Fitting a minibinder to a DUF4351 domain-containing protein

The surface this minibinder covers is a patch of neighbouring helices on a DUF4351 domain-containing protein from Cyanophyceae. Alanine, valine and leucine give the patch a nonpolar character, with threonines and charged side chains alongside them. The binder, 92 residues long, lays its first and fourth helices against it. All the structures and binding effects described here come from computation, and none has been measured.

Target sequence: MMTLSHELQSSLESKIKQFEEEITMPLVSNMELRGMERGKEIGKEIGKEIGKEIGVLEKSRDAIKTVLTVRFGEISSEIEEIIGKMTNSTILEELLKLAATANSLAEFKQSLAKIQS

Starting binder: SILARQIKTDAQVILVLLEHSGLDDEITRKAERKAIRIYRIALDPKASREIERKSKEIIDLLKDDKNIFLVAIRLVAEDILANARQLIAENN

A model of the two together, with the target as the first chain:
Amino acid sequence: MMTLSHELQSSLESKIKQFEEEITMPLVSNMELRGMERGKEIGKEIGKEIGKEIGVLEKSRDAIKTVLTVRFGEISSEIEEIIGKMTNSTILEELLKLAATANSLAEFKQSLAKIQS
Amino acid sequence: SILARQIKTDAQVILVLLEHSGLDDEITRKAERKAIRIYRIALDPKASREIERKSKEIIDLLKDDKNIFLVAIRLVAEDILANARQLIAENN
């Protein structure tokens, strides 16, 4: 059994306890701390879901450009820029279907212009 | 022929869409192998019935309406199917 000075051991325990009380007052209770950790985990999951949605938009934009290139040859930088700036997933989905099915690049451009007006 | 070249381009579009989808399950790999086959035989005038069968198989494999890449692939496979049927009719 270690026999540190009884006075020293008591003083250390008191200071530790006092320090814990001072930290705890500006912090939250154990139940609030658990709720804060849960809120942090939920925020992390929301950020993960937003990142997935951005990735799907980029895949759709890239697919539209590649499909048009395969079917019709090189597309203008104007078309690439318009597609690259689109953030509406419903419109990008319609454009992907149109890129796959349009009879000509002119038909695609006409539909694209209507969406922008 | 124009229809045969369209079938070849359409098969290539399916392969592009499959790649961009990022999907790598067994159903998607089966669809990929069929699209590769269609691409390779698209210009063979004797292949139109095989092209018809394989495009129909892709359509049947990929019935998911919630994945836009699979929806687009089905639309392209339907165009292949229609063009293959036109070639079959023209060869008679």
């Amino acid at each position: 059994m270690m026999t540190l000075s009884h006075e020293l051991q008591s003083s250390l325990e008191s200071k530790i306890k006092q320090f814990e009380e001072e930290i705890t007052m500006p912090l939250v209770s154990n139940m609030e701390l658990r709720g804060m950790e849960r809120g942090k985990e939920i925020g992390k999951e929301i950020g993960k879901e937003i990142g997935k949605e951005i990735g799907v938009l980029e895949k759709s934009r890239d697919a539209i450009k590649t499909v048009l290139t395969v079917r019709f040859g090189e597309i203008s930088s104007e078309i690439e820029e318009i597609i690259g700036k689109m953030t509406n997933s419903t419109i990008l989905e319609e454009l992907l279907k149109l890129a796959a099915t349009a009879n000509s690049l002119a038909e695609f451009k006409q539909s694209l212009a209507k969406i922008q007006s | 022929s124009i229809l045969a070249r369209q079938i070849k381009t359409d098969a290539q579009v399916i392969l592009v869409l499959l790649e961009h989808s990022g999907l790598d399950d067994e159903i998607t790999r089966k669809a990929e192998r069929k699209a590769i086959r269609i691409y390779r035989i698209a210009l063979d005038p004797k292949a139109s019935r095989e092209i018809e069968r394989k495009s129909k198989e892709i359509i049947d494999l990929l019935k998911d309406d919630k994945n836009i890449f699979l929806v687009a692939i089905r639309l392209v496979a339907e165009d292949i199917l229609a063009n293959a049927r036109q070639l079959i009719a023209e060869n008679n």

On the binder's helix 1, T9, Q12, V13, V16, L17 and H20 follow the target's stretch from D62 to R71, and L17 also reaches target L96. On helix 4, I68, F69, L75 and V76 cover the target's stretch from E93 to T101, with F69 bridging to target K59 and A63. Each variant is made from, and compared with, the best design so far, called the parent sequence. Substitutions are always in the binder, and target residues are identified as such.

1. L17F+H20M greatly reduces predicted binding. In the parent sequence, L17 rests against target V67 and L96, while H20 lies over target D62, A63 and T66. The variant has no reliable placement on the target. Phenylalanine may crowd the leucine's site, or flexible methionine may be a poor replacement for a flat ring, but the two effects cannot be separated.

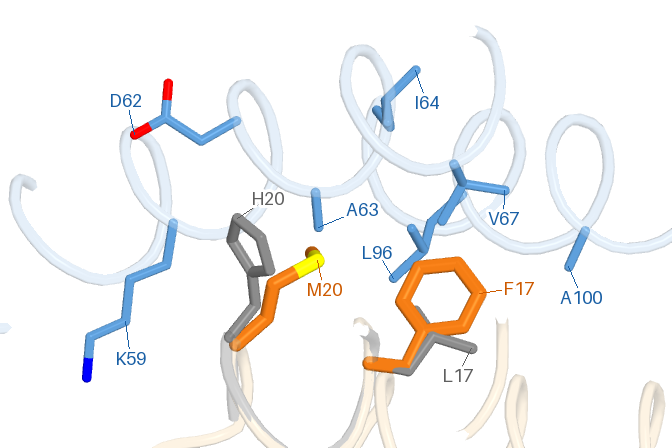
L17F+H20M near target D62, A63, V67 and L96, with old side chains in gray, new ones in orange and target residues in blue. Here and below, any dashes link polar atoms that lie close in one sampled model; some don't hold up in repeat predictions, and the text doesn't count them.

2. Q12M+H20I ranks far lower than the parent sequence. Both positions are on helix 1, where Q12 touches target V70 and H20 sits two turns further along. No dependable complex emerges. Isoleucine branches close to the backbone and may fit poorly where the histidine ring lies, although losing the glutamine could matter too.

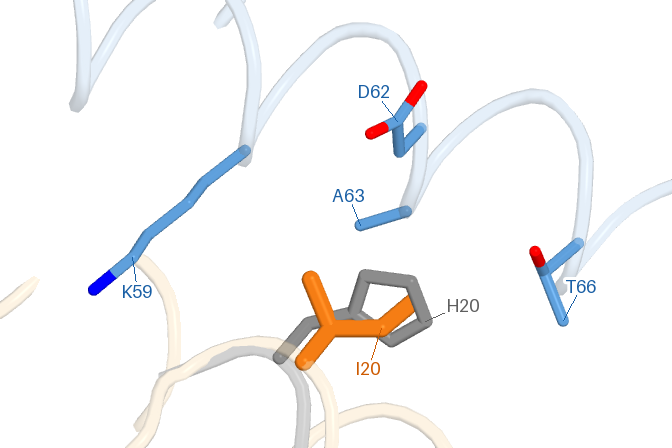
H20I beside target K59, D62, A63 and T66.

3. E52K underperforms badly in silico. E52 is on helix 3 and has no lasting contact with the target, yet reversing its charge leaves the binder's placement uncertain. The interface contacts do not explain this, though a disturbed charge balance within the binder is possible.

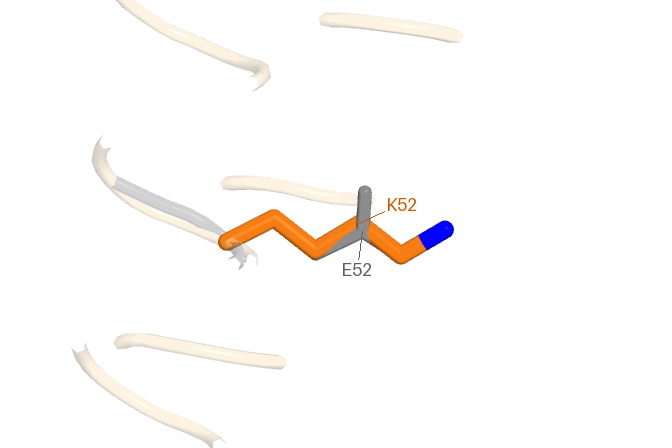
E52K, with no target residue close enough to be drawn.

4. H20F+I68Y is predicted to bind far more tightly, and becomes the parent sequence. The binder shifts on the target. F20 keeps the histidine's contacts with target D62, A63 and T66 and adds a backbone hydrogen bond to target K59. On helix 4, Y68 stays against target E93 and L96, gives up target K97 and forms a hydrogen bond with target S60. A nonpolar ring plausibly suits the alanine and threonine methyl groups beneath position 20, while tyrosine offers both a packing surface and a polar tip. The gain belongs to the pair, since neither substitution is made alone.

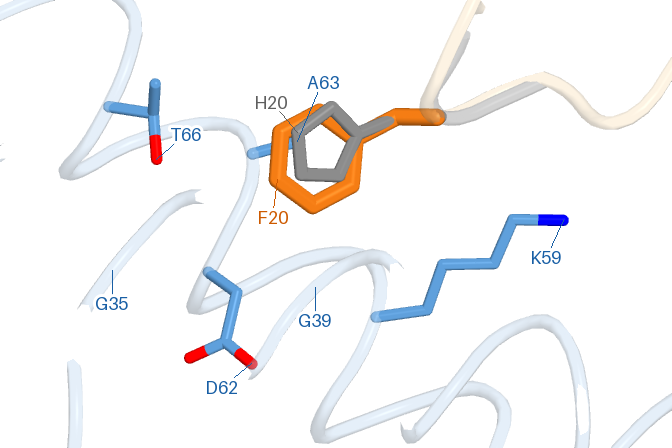
H20F among target G35, G39, K59, D62, A63 and T66.

5. With E19Q+F69L, predicted binding is sharply reduced. E19 on helix 1 only grazes target L12, whereas F69 spans target K59, A63 and L96. The variant cannot be placed with confidence. The smaller leucine may fail to bridge those helices, though the charge lost at position 19 could contribute.

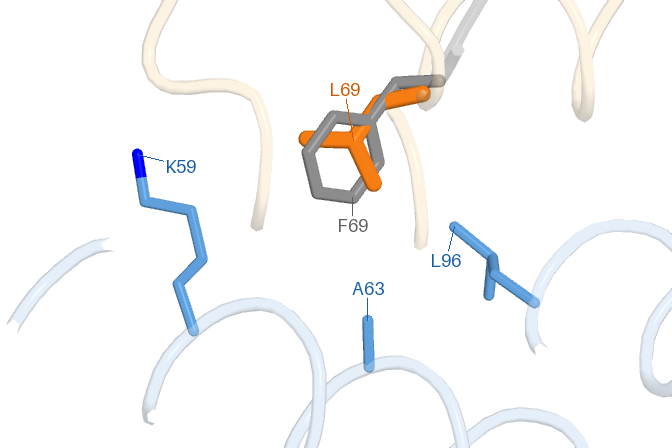
F69L facing target K59, A63 and L96.

6. E78Q ranks lower. Neither glutamate nor glutamine holds a steady target contact from this helix 4 position. The binder nevertheless moves, so that its E19 forms a salt bridge with target K15 and its I36 meets target F19. These additions lie outside the main patch and do not account for the decline, but they show that extra contacts need not mean a better design.

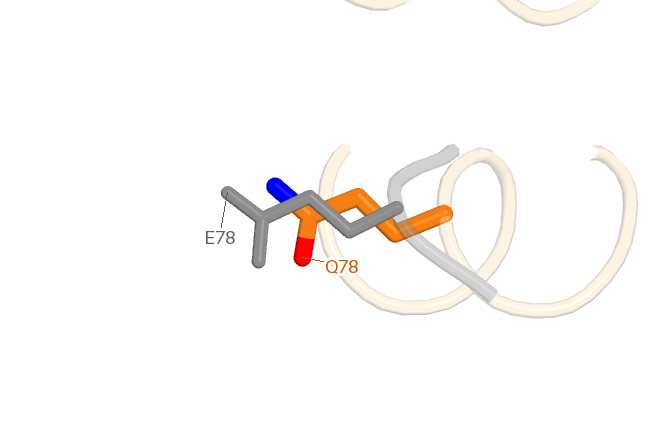
E78Q, with no target residue near enough to appear.

7. F20Y is predicted to bind more weakly. Tyrosine retains the phenylalanine's contacts, adds a hydrogen bond to target T66 and reaches target L8. As the binder shifts, its E19 hydrogen-bonds to target S11, and its R33 and I36 meet target F19 and I16, respectively. A hydroxyl must shed water to enter an interface, and here the new bond may not repay that cost.

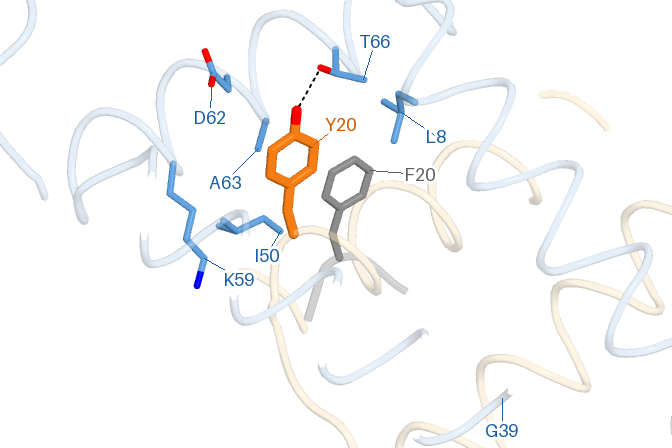
F20Y surrounded by target L8, K59, D62, A63 and T66.

8. D79Q improves predicted binding and is carried forward. The aspartate on helix 4 only brushes target T101, while the glutamine settles against it as the binder adjusts its position. Glutamine is one carbon longer and uncharged, which probably helps it reach the threonine and makes it less costly to shield from water.

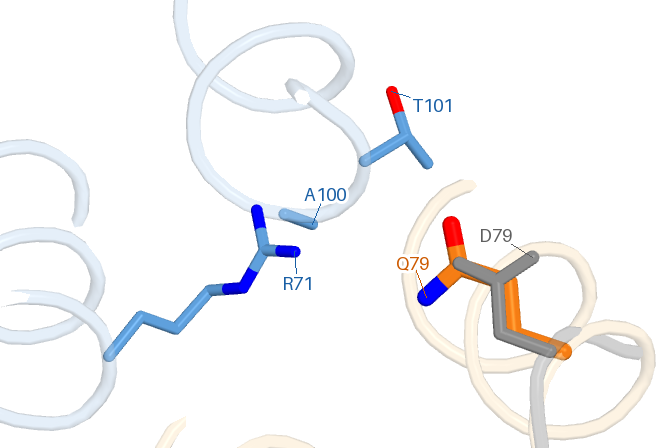
D79Q near target R71, A100 and T101.

9. L75F ranks far below the new parent sequence. Like leucine, phenylalanine lies against target K97 and T101, but over on helix 1, V13 loses contact with target V70. The bulkier ring on helix 4 may keep the two binder helices from seating well together.

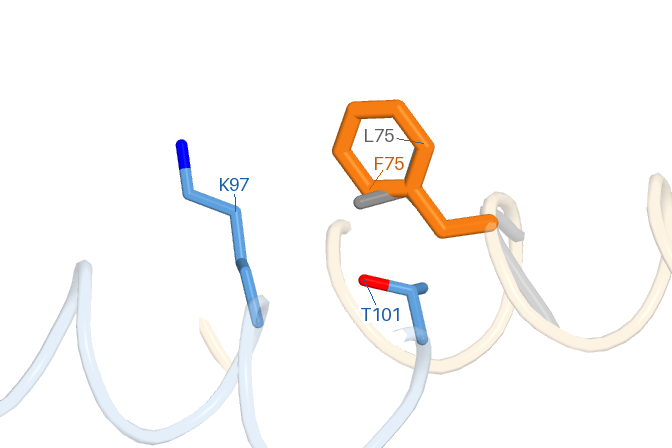
L75F against target K97 and T101.

10. V13L+Y68D strongly reduces predicted binding. In the parent sequence, V13 nestles among target V67, V70 and R71, and Y68 links target S60 with target E93 and L96. The variant finds no convincing bound position. Aspartate removes the ring and could put a negative charge near target E93, while leucine may be too large for the valine's site. Either could be responsible.

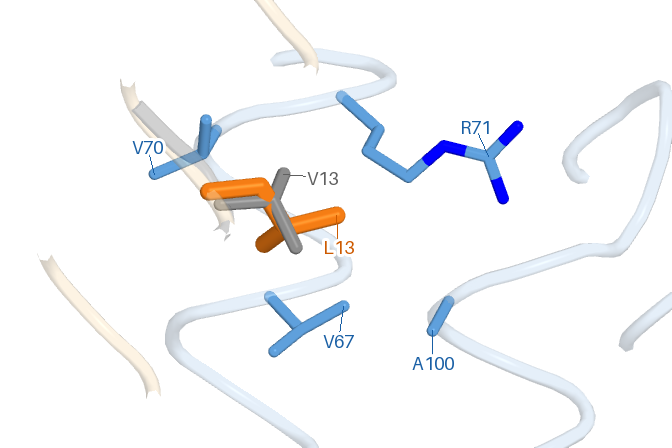
V13L among target V67, V70, R71 and A100.

11. F20Q is predicted to bind much more weakly. Where phenylalanine covers target D62, A63 and T66, glutamine touches only the alanine, and the binder shifts. This single substitution suggests that the site relies on a broad nonpolar face, which a flexible amide side chain cannot supply.

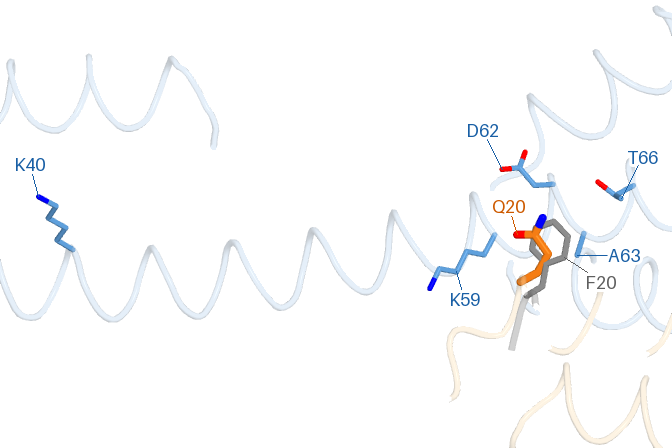
F20Q near target K40, K59, D62, A63 and T66.

12. E19L+F69D underperforms by a wide margin in silico. E19 has no steady target partner in this parent sequence, while F69 still sits against target K59, A63 and L96. The modelled complex is unreliable. A short, charged side chain beside alanine and leucine is the likelier problem, but E19L cannot be excluded.

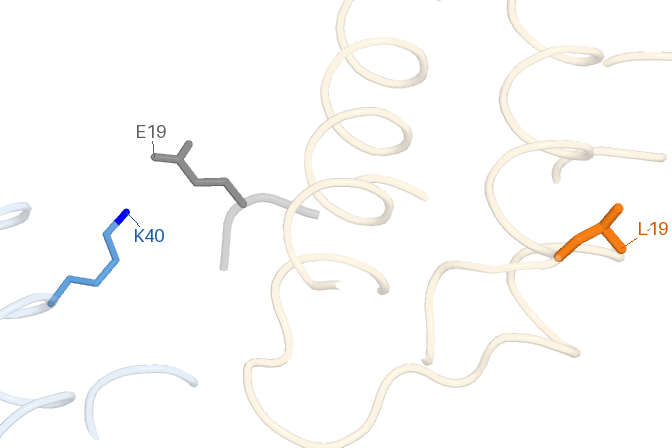
E19L with target K40.

13. For T9Q+V13W, predicted binding is greatly reduced. T9 and V13 lie a turn apart on helix 1 and share target V70 and R71, with V13 also touching target V67. Both replacements are larger, and the binder no longer takes up a well-defined position. Crowding by tryptophan is a reasonable guess, though its effect is not isolated.

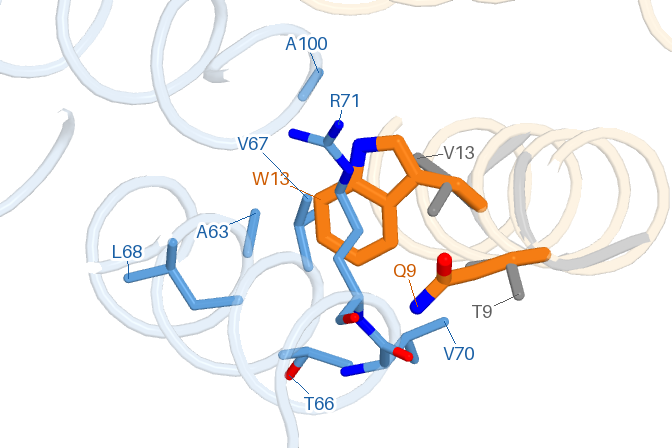
T9Q+V13W beside target T66, V67, V70, R71 and A100.

14. T9K+F69Y ranks much lower. In a shifted complex, K9 trades the threonine's packing against target V70 and R71 for a hydrogen bond to that arginine's backbone. Y69 keeps target L96 but loses target K59 and A63. Both positions give up close packing, and the new hydrogen bond apparently does not compensate.

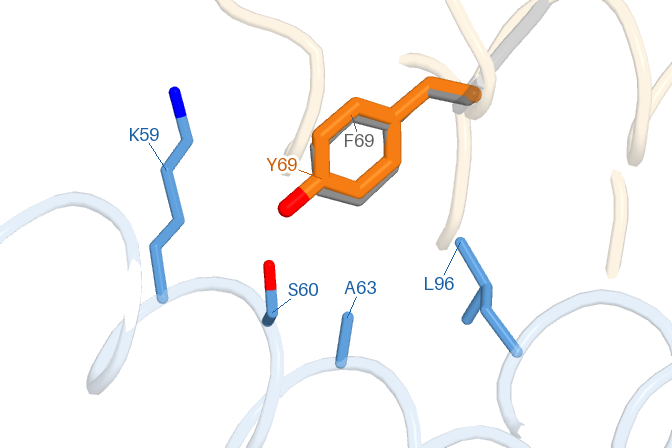
F69Y near target K59, S60, A63 and L96.

15. L17Y+F20I is expected to bind far more weakly. L17 normally meets target V67 and L96, and F20 covers target D62, A63 and T66. The prediction is too uncertain to assign new contacts. The pair brings a large, polar-tipped side chain to a nonpolar site and removes the ring one turn away, and either change could spoil the fit.

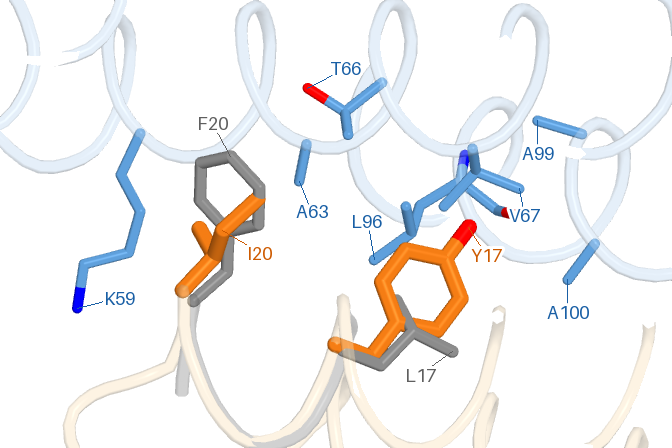
L17Y+F20I facing target K59, A63, T66, V67 and L96.

16. F20W falls far below the parent sequence in silico. The phenylalanine's fit over target D62, A63 and T66 gives way to a complex with no trustworthy arrangement. Being aromatic is evidently not enough here, and tryptophan's double ring is probably too large or unsuitably shaped.

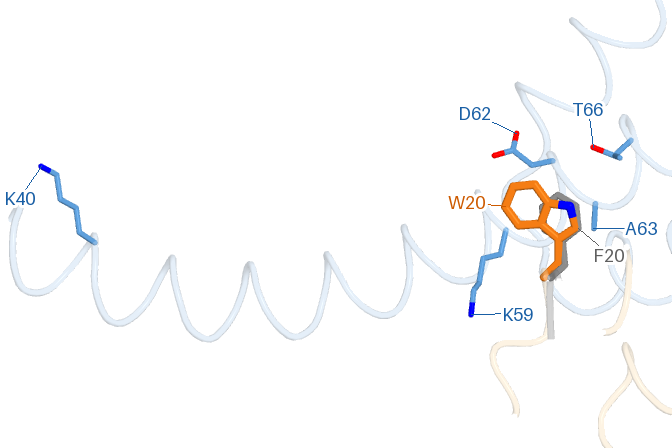
F20W beside target K40, K59, D62, A63 and T66.

17. V76F+Q79L brings a large reduction in predicted binding. V76 and Q79 on helix 4 rest against target A100 and T101, respectively, and the variant has no clear docking position. Phenylalanine may need more room than the alanine's surroundings allow, or leucine may suit the threonine less well than a polar amide does.

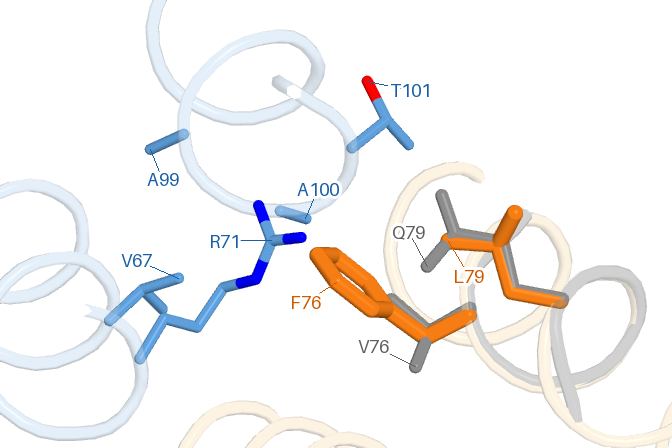
V76F+Q79L near target V67, R71, A100 and T101.

18. I36A+A72T outperforms the parent sequence in silico, and both substitutions are kept. On helix 4, A72 touches target L96, and the threonine extends that contact to target K97, while binder V76 loses its contact with target A100. Position 36 on helix 2 has no steady target contact before or after. A modest increase in size at position 72 may fill spare room, but an indirect contribution from I36A remains possible.

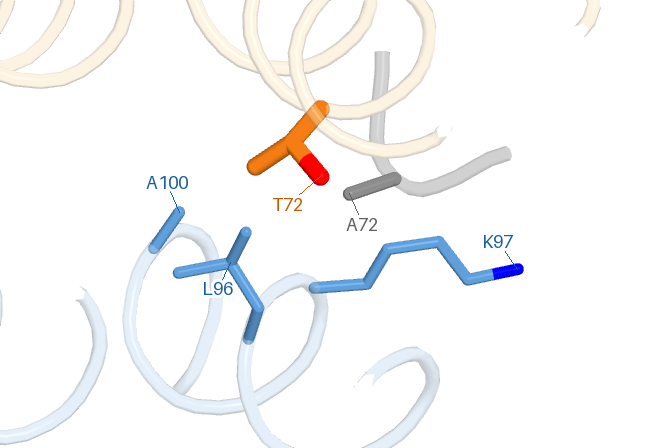
A72T beside target L96, K97 and A100.

The best design overall is this last variant, which carries H20F+I36A+Y68 in place of I68, together with A72T+D79Q. It ranks far higher than the starting binder, and its interface is predicted with confidence.

Final binder: SILARQIKTDAQVILVLLEFSGLDDEITRKAERKAARIYRIALDPKASREIERKSKEIIDLLKDDKNYFLVTIRLVAEQILANARQLIAENN

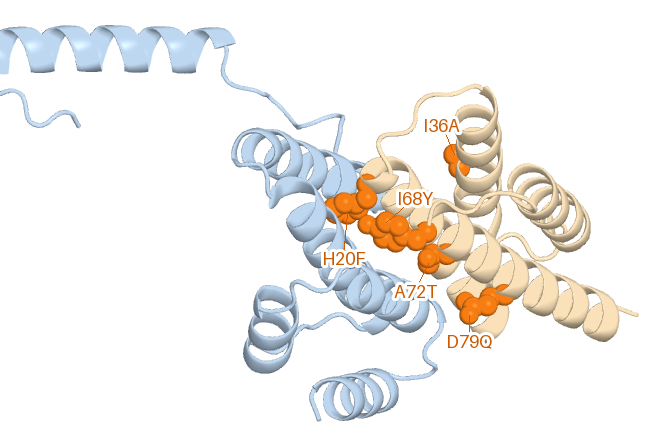
The whole final complex, with the target in pale blue, the binder in pale orange and side chains that differ from the start as orange spheres.

The predictions favor a binder that packs two helices closely against this target, with side chains matched in size to each site. On helix 1, the clearest preference is phenylalanine at position 20, where it finally meets target I46, D62, A63 and T66 and makes a backbone hydrogen bond to target K59. Tyrosine, glutamine and tryptophan each rank lower there. T9, Q12, V13, V16 and L17 complete the face over target T66, V67, V70, R71 and L96. Valine at 13 and leucine at 17 look safest, since every variant that enlarges them fares much worse, although always with a second substitution.

On helix 4, the favored arrangement has a ring with a hydrogen-bonding tip at 68, reaching target S60, and a nonpolar ring at 69, bridging target A63 and L96. A small threonine at 72 lies against target L96 and K97. The evidence for these three comes from paired substitutions, while single ones support leucine over phenylalanine at 75 and neutral glutamine over aspartate at 79, both beside target T101.

The predictions argue against adding large rings where compact side chains already fit, and against trading nonpolar packing for charges or extra hydrogen bonds. They also favor keeping the binder's glutamates at 52 and 78, because replacing either reduces predicted binding even though neither holds a steady contact with the target.